# Mutating a minibinder against a rhodanese-like domain

The target is a rhodanese-like domain-containing protein from Bdellovibrionota.

Target sequence: MSNTMMTLKEFHDSHLKLGKNDVILDVRNPGEYQEAHIANALNIPVTEVGSHADELKKYDHVYIHCKRGGRAKTAFDILSGAGLNNLVCVHDAGMDVWIESGYQVVRG

Starting binder: QLLSKKYEKDLLSLFEKAIELLEKSDYDDLEDFEDIMSRIFNLAVRDFKKNIGKEAFRRIVKEFFKLIRRGERIIRRKQKKKKKQ

Predicted structure:
């Protein structure tokens, strides 16, 4: 497997069809996550993702997103540099557009 | 390499300048700060990666996270001042 990029729209269209061993990774701060996040998303702030590399290697695919794409790309580069090959970066947008588009969120 | 060392030095200098500007301004949006700085980091390392070793990349990431934490402290200080006014 190799690391790839996708748009927020592509991610939204497929996110309910992810495999049992796929993970949605939200690299925003906990306050942002608690306010609104994608159901079942794992929250690991971008400043901490490197220390979770071994855990994240075990998934089939790790779908990385954030507020607007910046932190997701940084996390993608850090984890790729740590040897992960299972990464999918949601690069062009994030939770701002997700929420503005009326897509479903969870609080807490 | 000499180019890698120059790029690293220039990048770290930009980090320091960003903190100086943040401190002098009235900017206080913590989440926006992290996203903006992450975008700047991504641009700075894009072409730089071609000429940089793993060790230099790790140093730059470490310095970037120091900058993020330092910026967070500055912003929180500004938010405290607003509440007391």
């Amino acid at each position: 497997m190799s690391n790839t990029m996708m748009t927020l729209k592509e991610f939204h269209d497929s996110h309910l069809k992810l495999g049992k061993n796929d993970v949605i990774l939200d690299v925003r701060n906990p306050g942002e996550y608690q306010e609104a996040h994608i159901a079942n998303a794992l929250n690991i702030p971008v400043t901490e993702v490197g220390s979770h590399a071994d855990e994240l290697k075990k998934y089939d695919h790790v779908y990385i997103h954030c507020k607007r794409g910046g932190r997701a790309k940084t996390a993608f580069d850090i984890l790729s540099g740590a040897g992960l090959n299972n990464l999918v970066c949601v690069h062009d947008a994030g939770m701002d557009v997700w929420i503005e588009s009326g897509y479903q969120v969870v609080r807490g | 390499q000499l180019l890698s060392k120059k790029y690293e030095k220039d990048l770290l200098s930009l980090f320091e300048k960003a903190i100086e500007l943040l401190e002098k301004s009235d900017y206080d949006d913590l989440e926006d700060f992290e996203d903006i700085m992450s975008r700047i980091f991504n641009l700075a390392v894009r072409d730089f990666k071609k000429n940089i070793g793993k060790e230099a990349f790790r140093r730059i990431v470490k310095e970037f996270f120091k900058l993020i934490r330092r910026g967070e402290r500055i912003i929180r200080r500004k938010q405290k001042k607003k509440k007391k006014q």

All structures and binding effects here are computed predictions, and experiments might show something different.

## S38D+F64W

The binder's Ser38, in helix 2, packs against the target's Gly70 and Arg71 and makes a backbone hydrogen bond with its Thr74. Phe64, in binder helix 3, has no steady target contact. What happens with aspartate and tryptophan in their places?

Prediction: The pair is computed to be unfavorable, with no reliable binding pose. Aspartate may fit poorly against the target's helix, or tryptophan may be too bulky. The starting binder remains the working design.

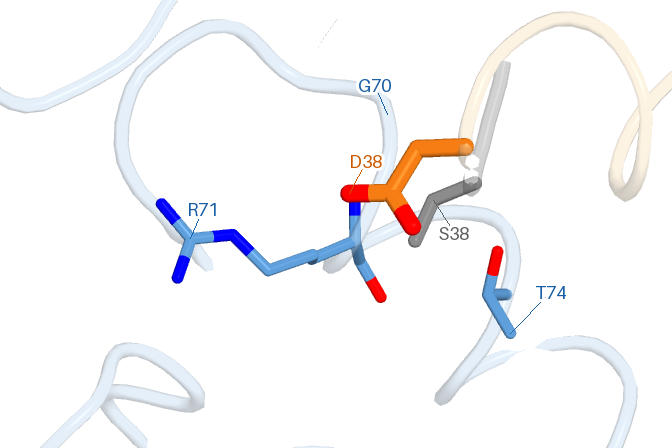
S38D beside the target's Gly70, Arg71 and Thr74, with the old side chain gray, the new one orange and target residues blue. Only one of the repeated predictions is pictured each time, with dashes for its possible hydrogen bonds; the description keeps to bonds found in a majority of the models.

## S38A

This candidate trims the hydroxyl from the binder's Ser38, next to the target's Gly70, Arg71 and Thr74. Does that group matter?

Prediction: The mutation is computed to be about neutral and is not kept. Ala38 loses touch with the target's Gly70 but retains the Arg71 packing and the backbone hydrogen bond to Thr74, suggesting that the hydroxyl is dispensable.

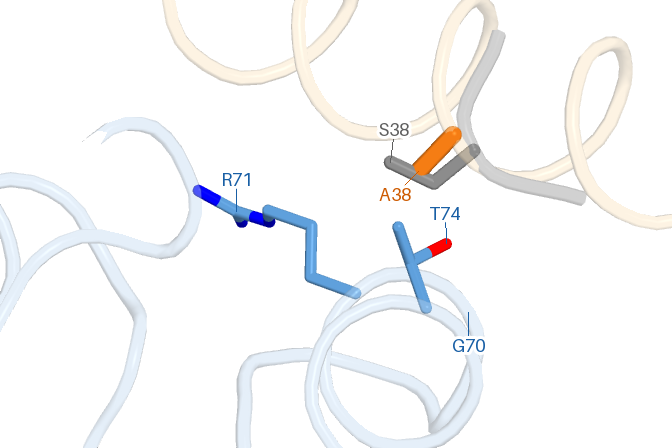
S38A with the target's Gly70, Arg71 and Thr74.

## D32N+D35S

Asp32 and Asp35, in binder helix 2, both form salt bridges with Arg68 in a target loop. Can neutral polar residues stand in for them?

Prediction: Replacing both is computed to be unfavorable, and the candidate is dropped. No dependable pose emerges, plausibly because the target's Arg68 loses its charged partners, though the separate effects are unknown.

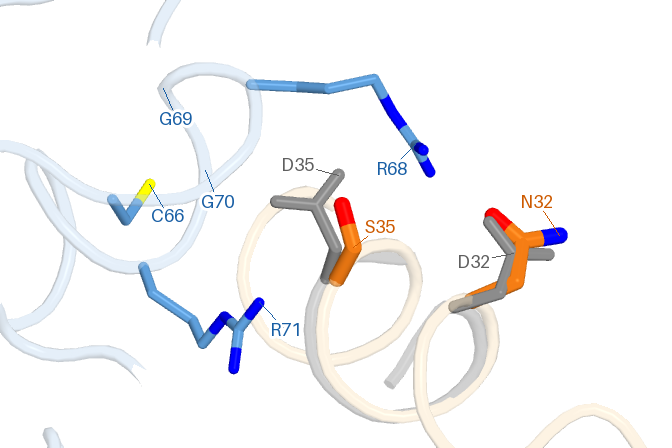
D32N+D35S overlaid on the working design's pose, near the target's Arg68, Gly70 and Arg71.

## R39Y

Arg39, in binder helix 2, hydrogen bonds to the backbone of the target's Arg68, while lying close to that residue's positive charge. How does an uncharged tyrosine fare?

Prediction: Tyrosine is computed to be unfavorable, so Arg39 stays. The binder's placement becomes uncertain. The hydrogen bond may be worth more than the repulsion costs, or a rigid ring may not fit against this loop.

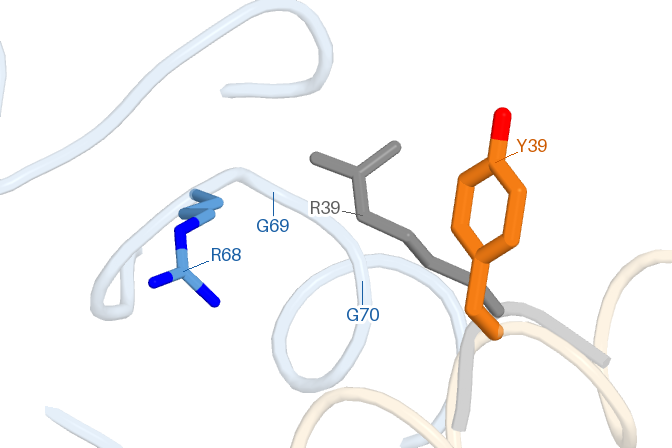
R39Y beside the target's Arg68, Gly69 and Gly70.

## D35N

The binder's Asp35, a salt-bridge partner of the target's Arg68, becomes an amide of nearly the same shape. Is shape enough?

Prediction: This mutation is computed to be unfavorable and is discarded, with no trustworthy pose found. Since size hardly changes, the missing negative charge is the likely cause.

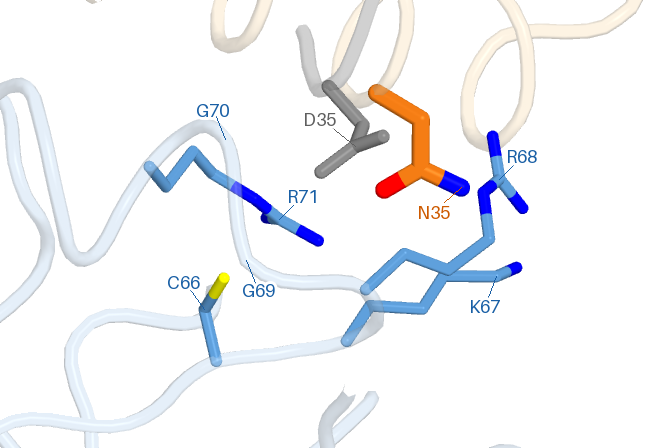
D35N overlaid on the working design's pose, near the target's Lys67, Arg68 and Arg71.

## D32N+F41L

In binder helix 2, Asp32 pairs with the target's Arg68, and Phe41 rests on the target's Thr74. What follows from an amide at one and a smaller hydrophobic residue at the other?

Prediction: Together they are computed to be unfavorable, and neither is kept. The complex has no well-defined arrangement. A lost salt bridge, reduced packing or both could be responsible.

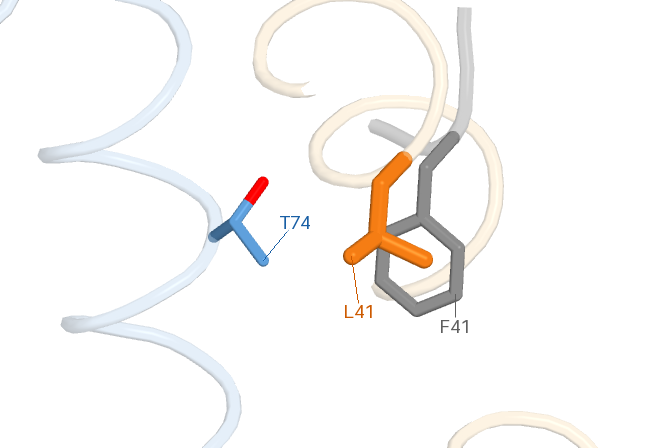
F41L overlaid on the working design's pose, with the target's Thr74.

## E34H

Glu34, in binder helix 2, hydrogen bonds to the target's Asn29 and forms a salt bridge with its Arg71. Can histidine take over?

Prediction: Histidine is computed to make little difference, and Glu34 stays. His34 keeps the hydrogen bond and packs on the target's Arg71, which now pairs with the binder's Asp35. The binder's Phe57 gains contact with the target's Ile78, while its Arg39 loses the backbone hydrogen bond. These gains and losses may roughly cancel.

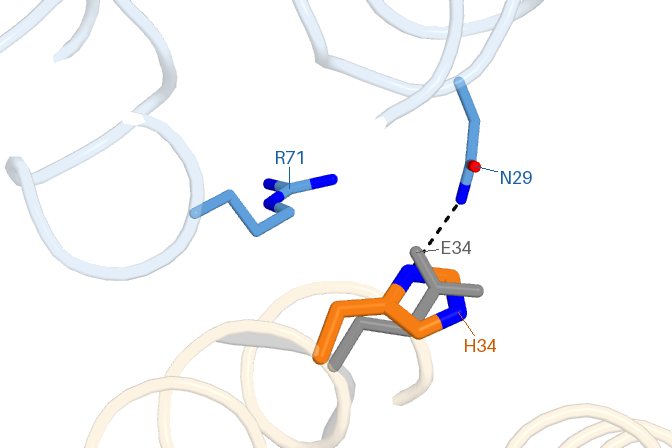
E34H with the target's Asn29 and Arg71.

## E34M+D35S

The binder's Glu34 engages the target's Asn29 and Arg71, and its Asp35 engages the target's Arg68. What if methionine and serine replace these acids?

Prediction: The combination is computed to be unfavorable and is set aside, lacking a credible pose. Losing the charge at binder position 35 could suffice, as D35N suggests, so methionine cannot be judged separately.

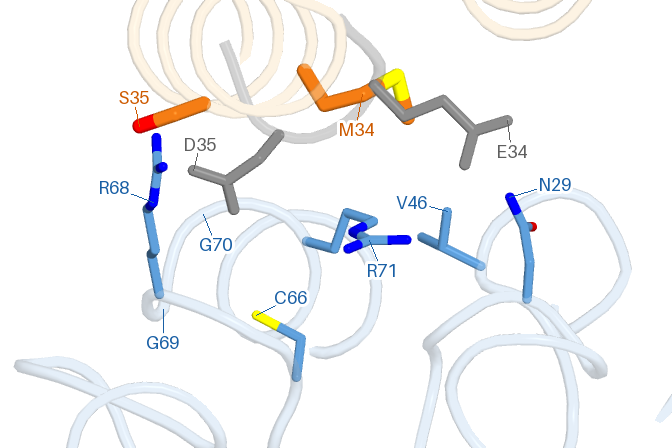
E34M+D35S near the target's Asn29, Arg68 and Arg71.

## D35E

Here the binder's Asp35, paired with the target's Arg68, keeps its charge and grows by one carbon. Does reach matter?

Prediction: The computed effect is roughly neutral, so Asp35 remains. Glu35 forms its salt bridge with the target's Arg71 instead, packs on Lys67, Arg68 and Arg71, and hydrogen bonds to the Gly70 backbone. The binder's Arg39 also no longer sits near the charge of the target's Arg68. This basic patch seems to accept an acid of either length.

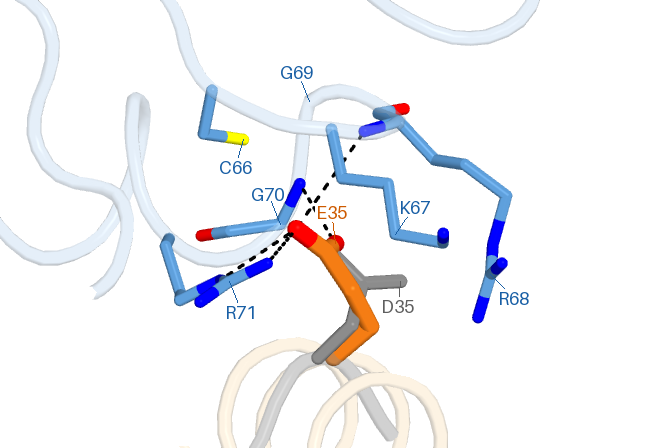
D35E among the target's Lys67, Arg68, Gly70 and Arg71.

## E34D

The binder's Glu34, which contacts the target's Asn29 and Arg71, is shortened by one carbon. What does that do?

Prediction: Shortening is computed to have no clear effect and is not adopted. Asp34 preserves the hydrogen bond and salt bridge and packs on the target's Arg71, probably explaining the tolerance. Elsewhere, the binder's Arg69 gains a hydrogen bond to the target's Thr47 backbone, and its Ser38 leaves the target's Gly70.

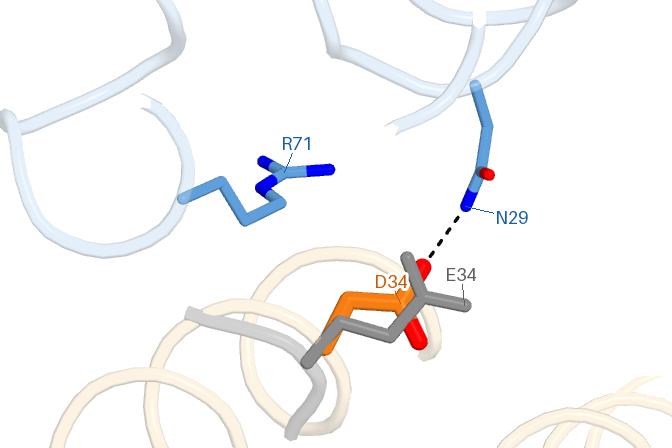
E34D with the target's Asn29 and Arg71.

## F65L

Phe65, in binder helix 3, packs against the target's Val46, Thr47 and Ile78. How does the smaller leucine compare?

Prediction: Leucine is computed to be favorable, and this candidate becomes the working design. Leu65 touches only the target's Thr47, but other binder residues gain contacts: Arg39 packs on the target's Gly70, Phe64 packs on its Thr74, and Arg69 hydrogen bonds to its Thr47 backbone. Removing the ring may let the helices settle more comfortably.

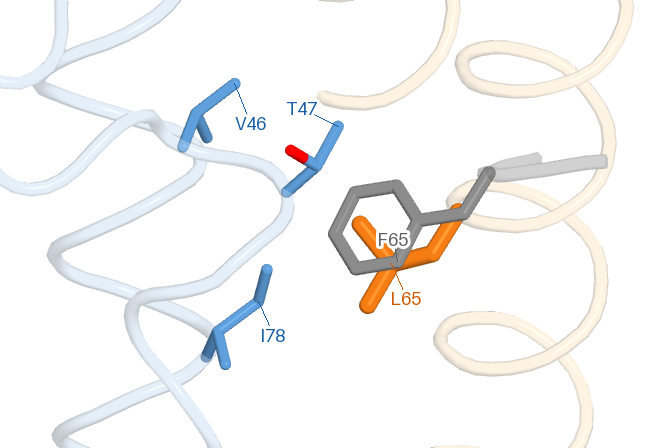
F65L with the target's Val46, Thr47 and Ile78.

## L30F+F64V

In the working design, Leu30 of helix 2 just grazes the target's Asn29, and Phe64 lies on the target's Thr74. What comes of enlarging the first and shrinking the second?

Prediction: This pair is computed to be strongly unfavorable and is rejected. No convincing pose remains. Phenylalanine might crowd the target's Asn29 loop, while valine, a weaker helix former, might not reach its Thr74.

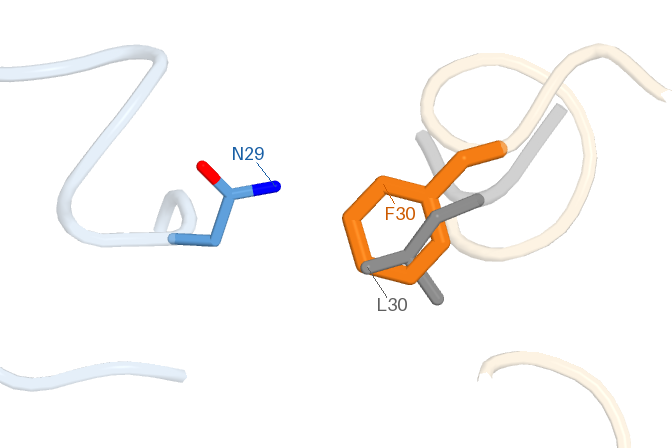
L30F beside the target's Asn29.

## N42Q+F64H

Asn42, in binder helix 2, hydrogen bonds to the backbone of the target's Gly70 and Thr74 and to the Thr74 side chain, and packs on its Lys73. The binder's Phe64 also touches that threonine. Can a longer amide and a polar ring serve?

Prediction: A large unfavorable effect is computed, and the working design stands. The candidate has no reliable pose. Glutamine may overshoot closely spaced hydrogen-bond partners, or histidine may pack poorly; the two cannot be separated.

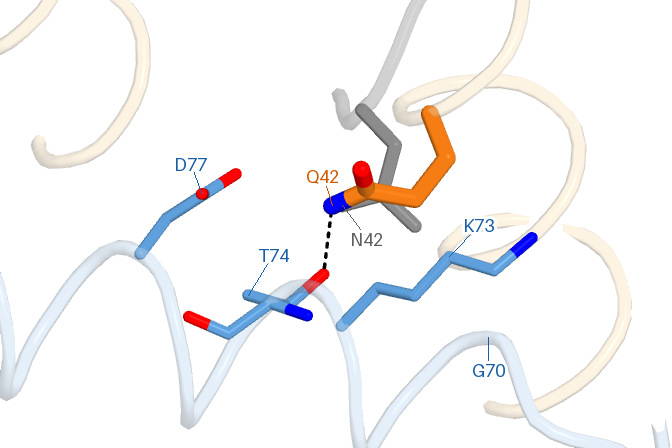
N42Q with the target's Gly70, Lys73, Thr74 and Asp77.

## I68M

Ile68, in binder helix 3, packs on the target's Thr47. What does an unbranched methionine do there?

Prediction: The swap is computed to be favorable and joins F65L in the working design. Met68 still packs on Thr47, while the binder's Ser38 and Phe64 lose contact with the target's Gly70 and Thr74, respectively. The contacts do not explain the gain, though methionine's flexibility and suitability for helices may help.

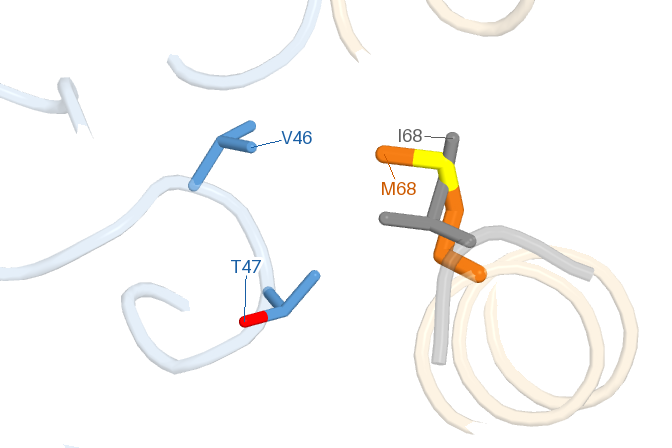
I68M near the target's Val46 and Thr47.

## D10K+E31S

Asp10, in binder helix 1, has no steady target contact. Glu31, in binder helix 2, forms a salt bridge with the target's Lys67 in the working design, but also presses against the target's like-charged Glu32. How do lysine and serine fare in their places?

Prediction: The two together are computed to be favorable, and both enter the working design. Ser31 gives up the salt bridge, hydrogen bonds to the target's Asn29 and Glu32, and still packs on Glu32. Trading repulsion for hydrogen bonds is a plausible reason. Lys10 makes no steady contact, but an indirect contribution cannot be excluded.

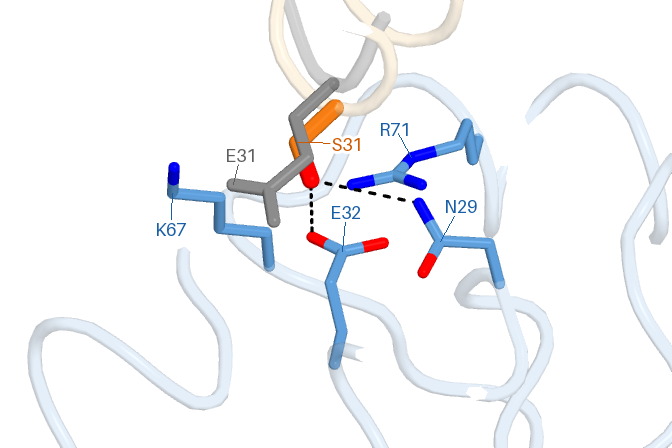
E31S with the target's Asn29, Glu32, Lys67 and Arg71.

## A44L

Ala44, in binder helix 2, makes no lasting contact with the target. What does a larger hydrophobic side chain bring?

Prediction: The added bulk is computed to be unfavorable, so Ala44 stays. Leu44 also makes no lasting target contact, although the binder's Leu65 now touches the target's Ile78. These contacts leave the result unexplained; leucine might disturb the binder's own packing.

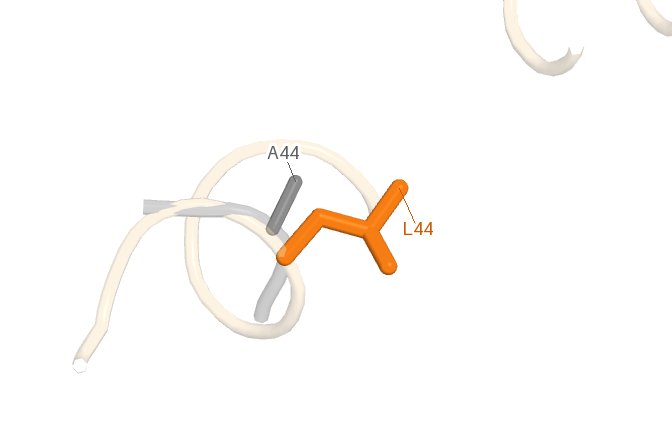
A44L, with no target residue close enough to be drawn.

## What the predictions favor against this target

The best design carries D10K+E31S+F65L+I68M. It is computed to be far more favorable than the start, with a confidently modelled interface.

Final binder: QLLSKKYEKKLLSLFEKAIELLEKSDYDDLSDFEDIMSRIFNLAVRDFKKNIGKEAFRRIVKEFLKLMRRGERIIRRKQKKKKKQ

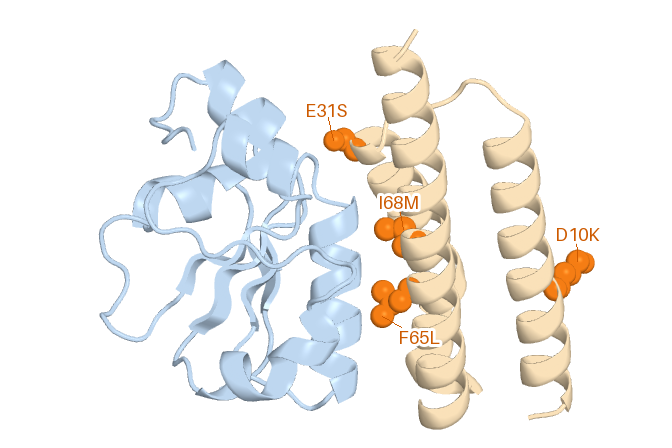
The whole final complex, with the target pale blue, the binder pale orange and side chains that differ from the start as orange spheres.

Binder helix 2 carries the polar contacts around the target's Arg68 and Arg71. The predictions favor an acid at binder position 35, either aspartate or glutamate, and arginine over tyrosine at 39. Position 34 accepts glutamate, aspartate or histidine, and 38 accepts serine or alanine. Facing the target's Glu32, a small neutral hydrogen-bonding residue at 31 looks suitable, though serine was tested only alongside D10K. The binder's Asp32, Phe41 and Asn42 seem worth preserving, but were changed only in pairs.

Binder helix 3 supplies mostly hydrophobic packing. Leucine at 65 and methionine at 68 are favored against the target's Thr47, whose backbone hydrogen bonds with the binder's Arg69. In the final model, the binder's Val61 covers the target's Ile78, and its Phe64 again rests on the target's Thr74.

The predictions argue against neutralizing binder position 35 or putting leucine at 44. They also advise caution with Phe64, since every candidate replacing it fared worse, although each carried a second mutation.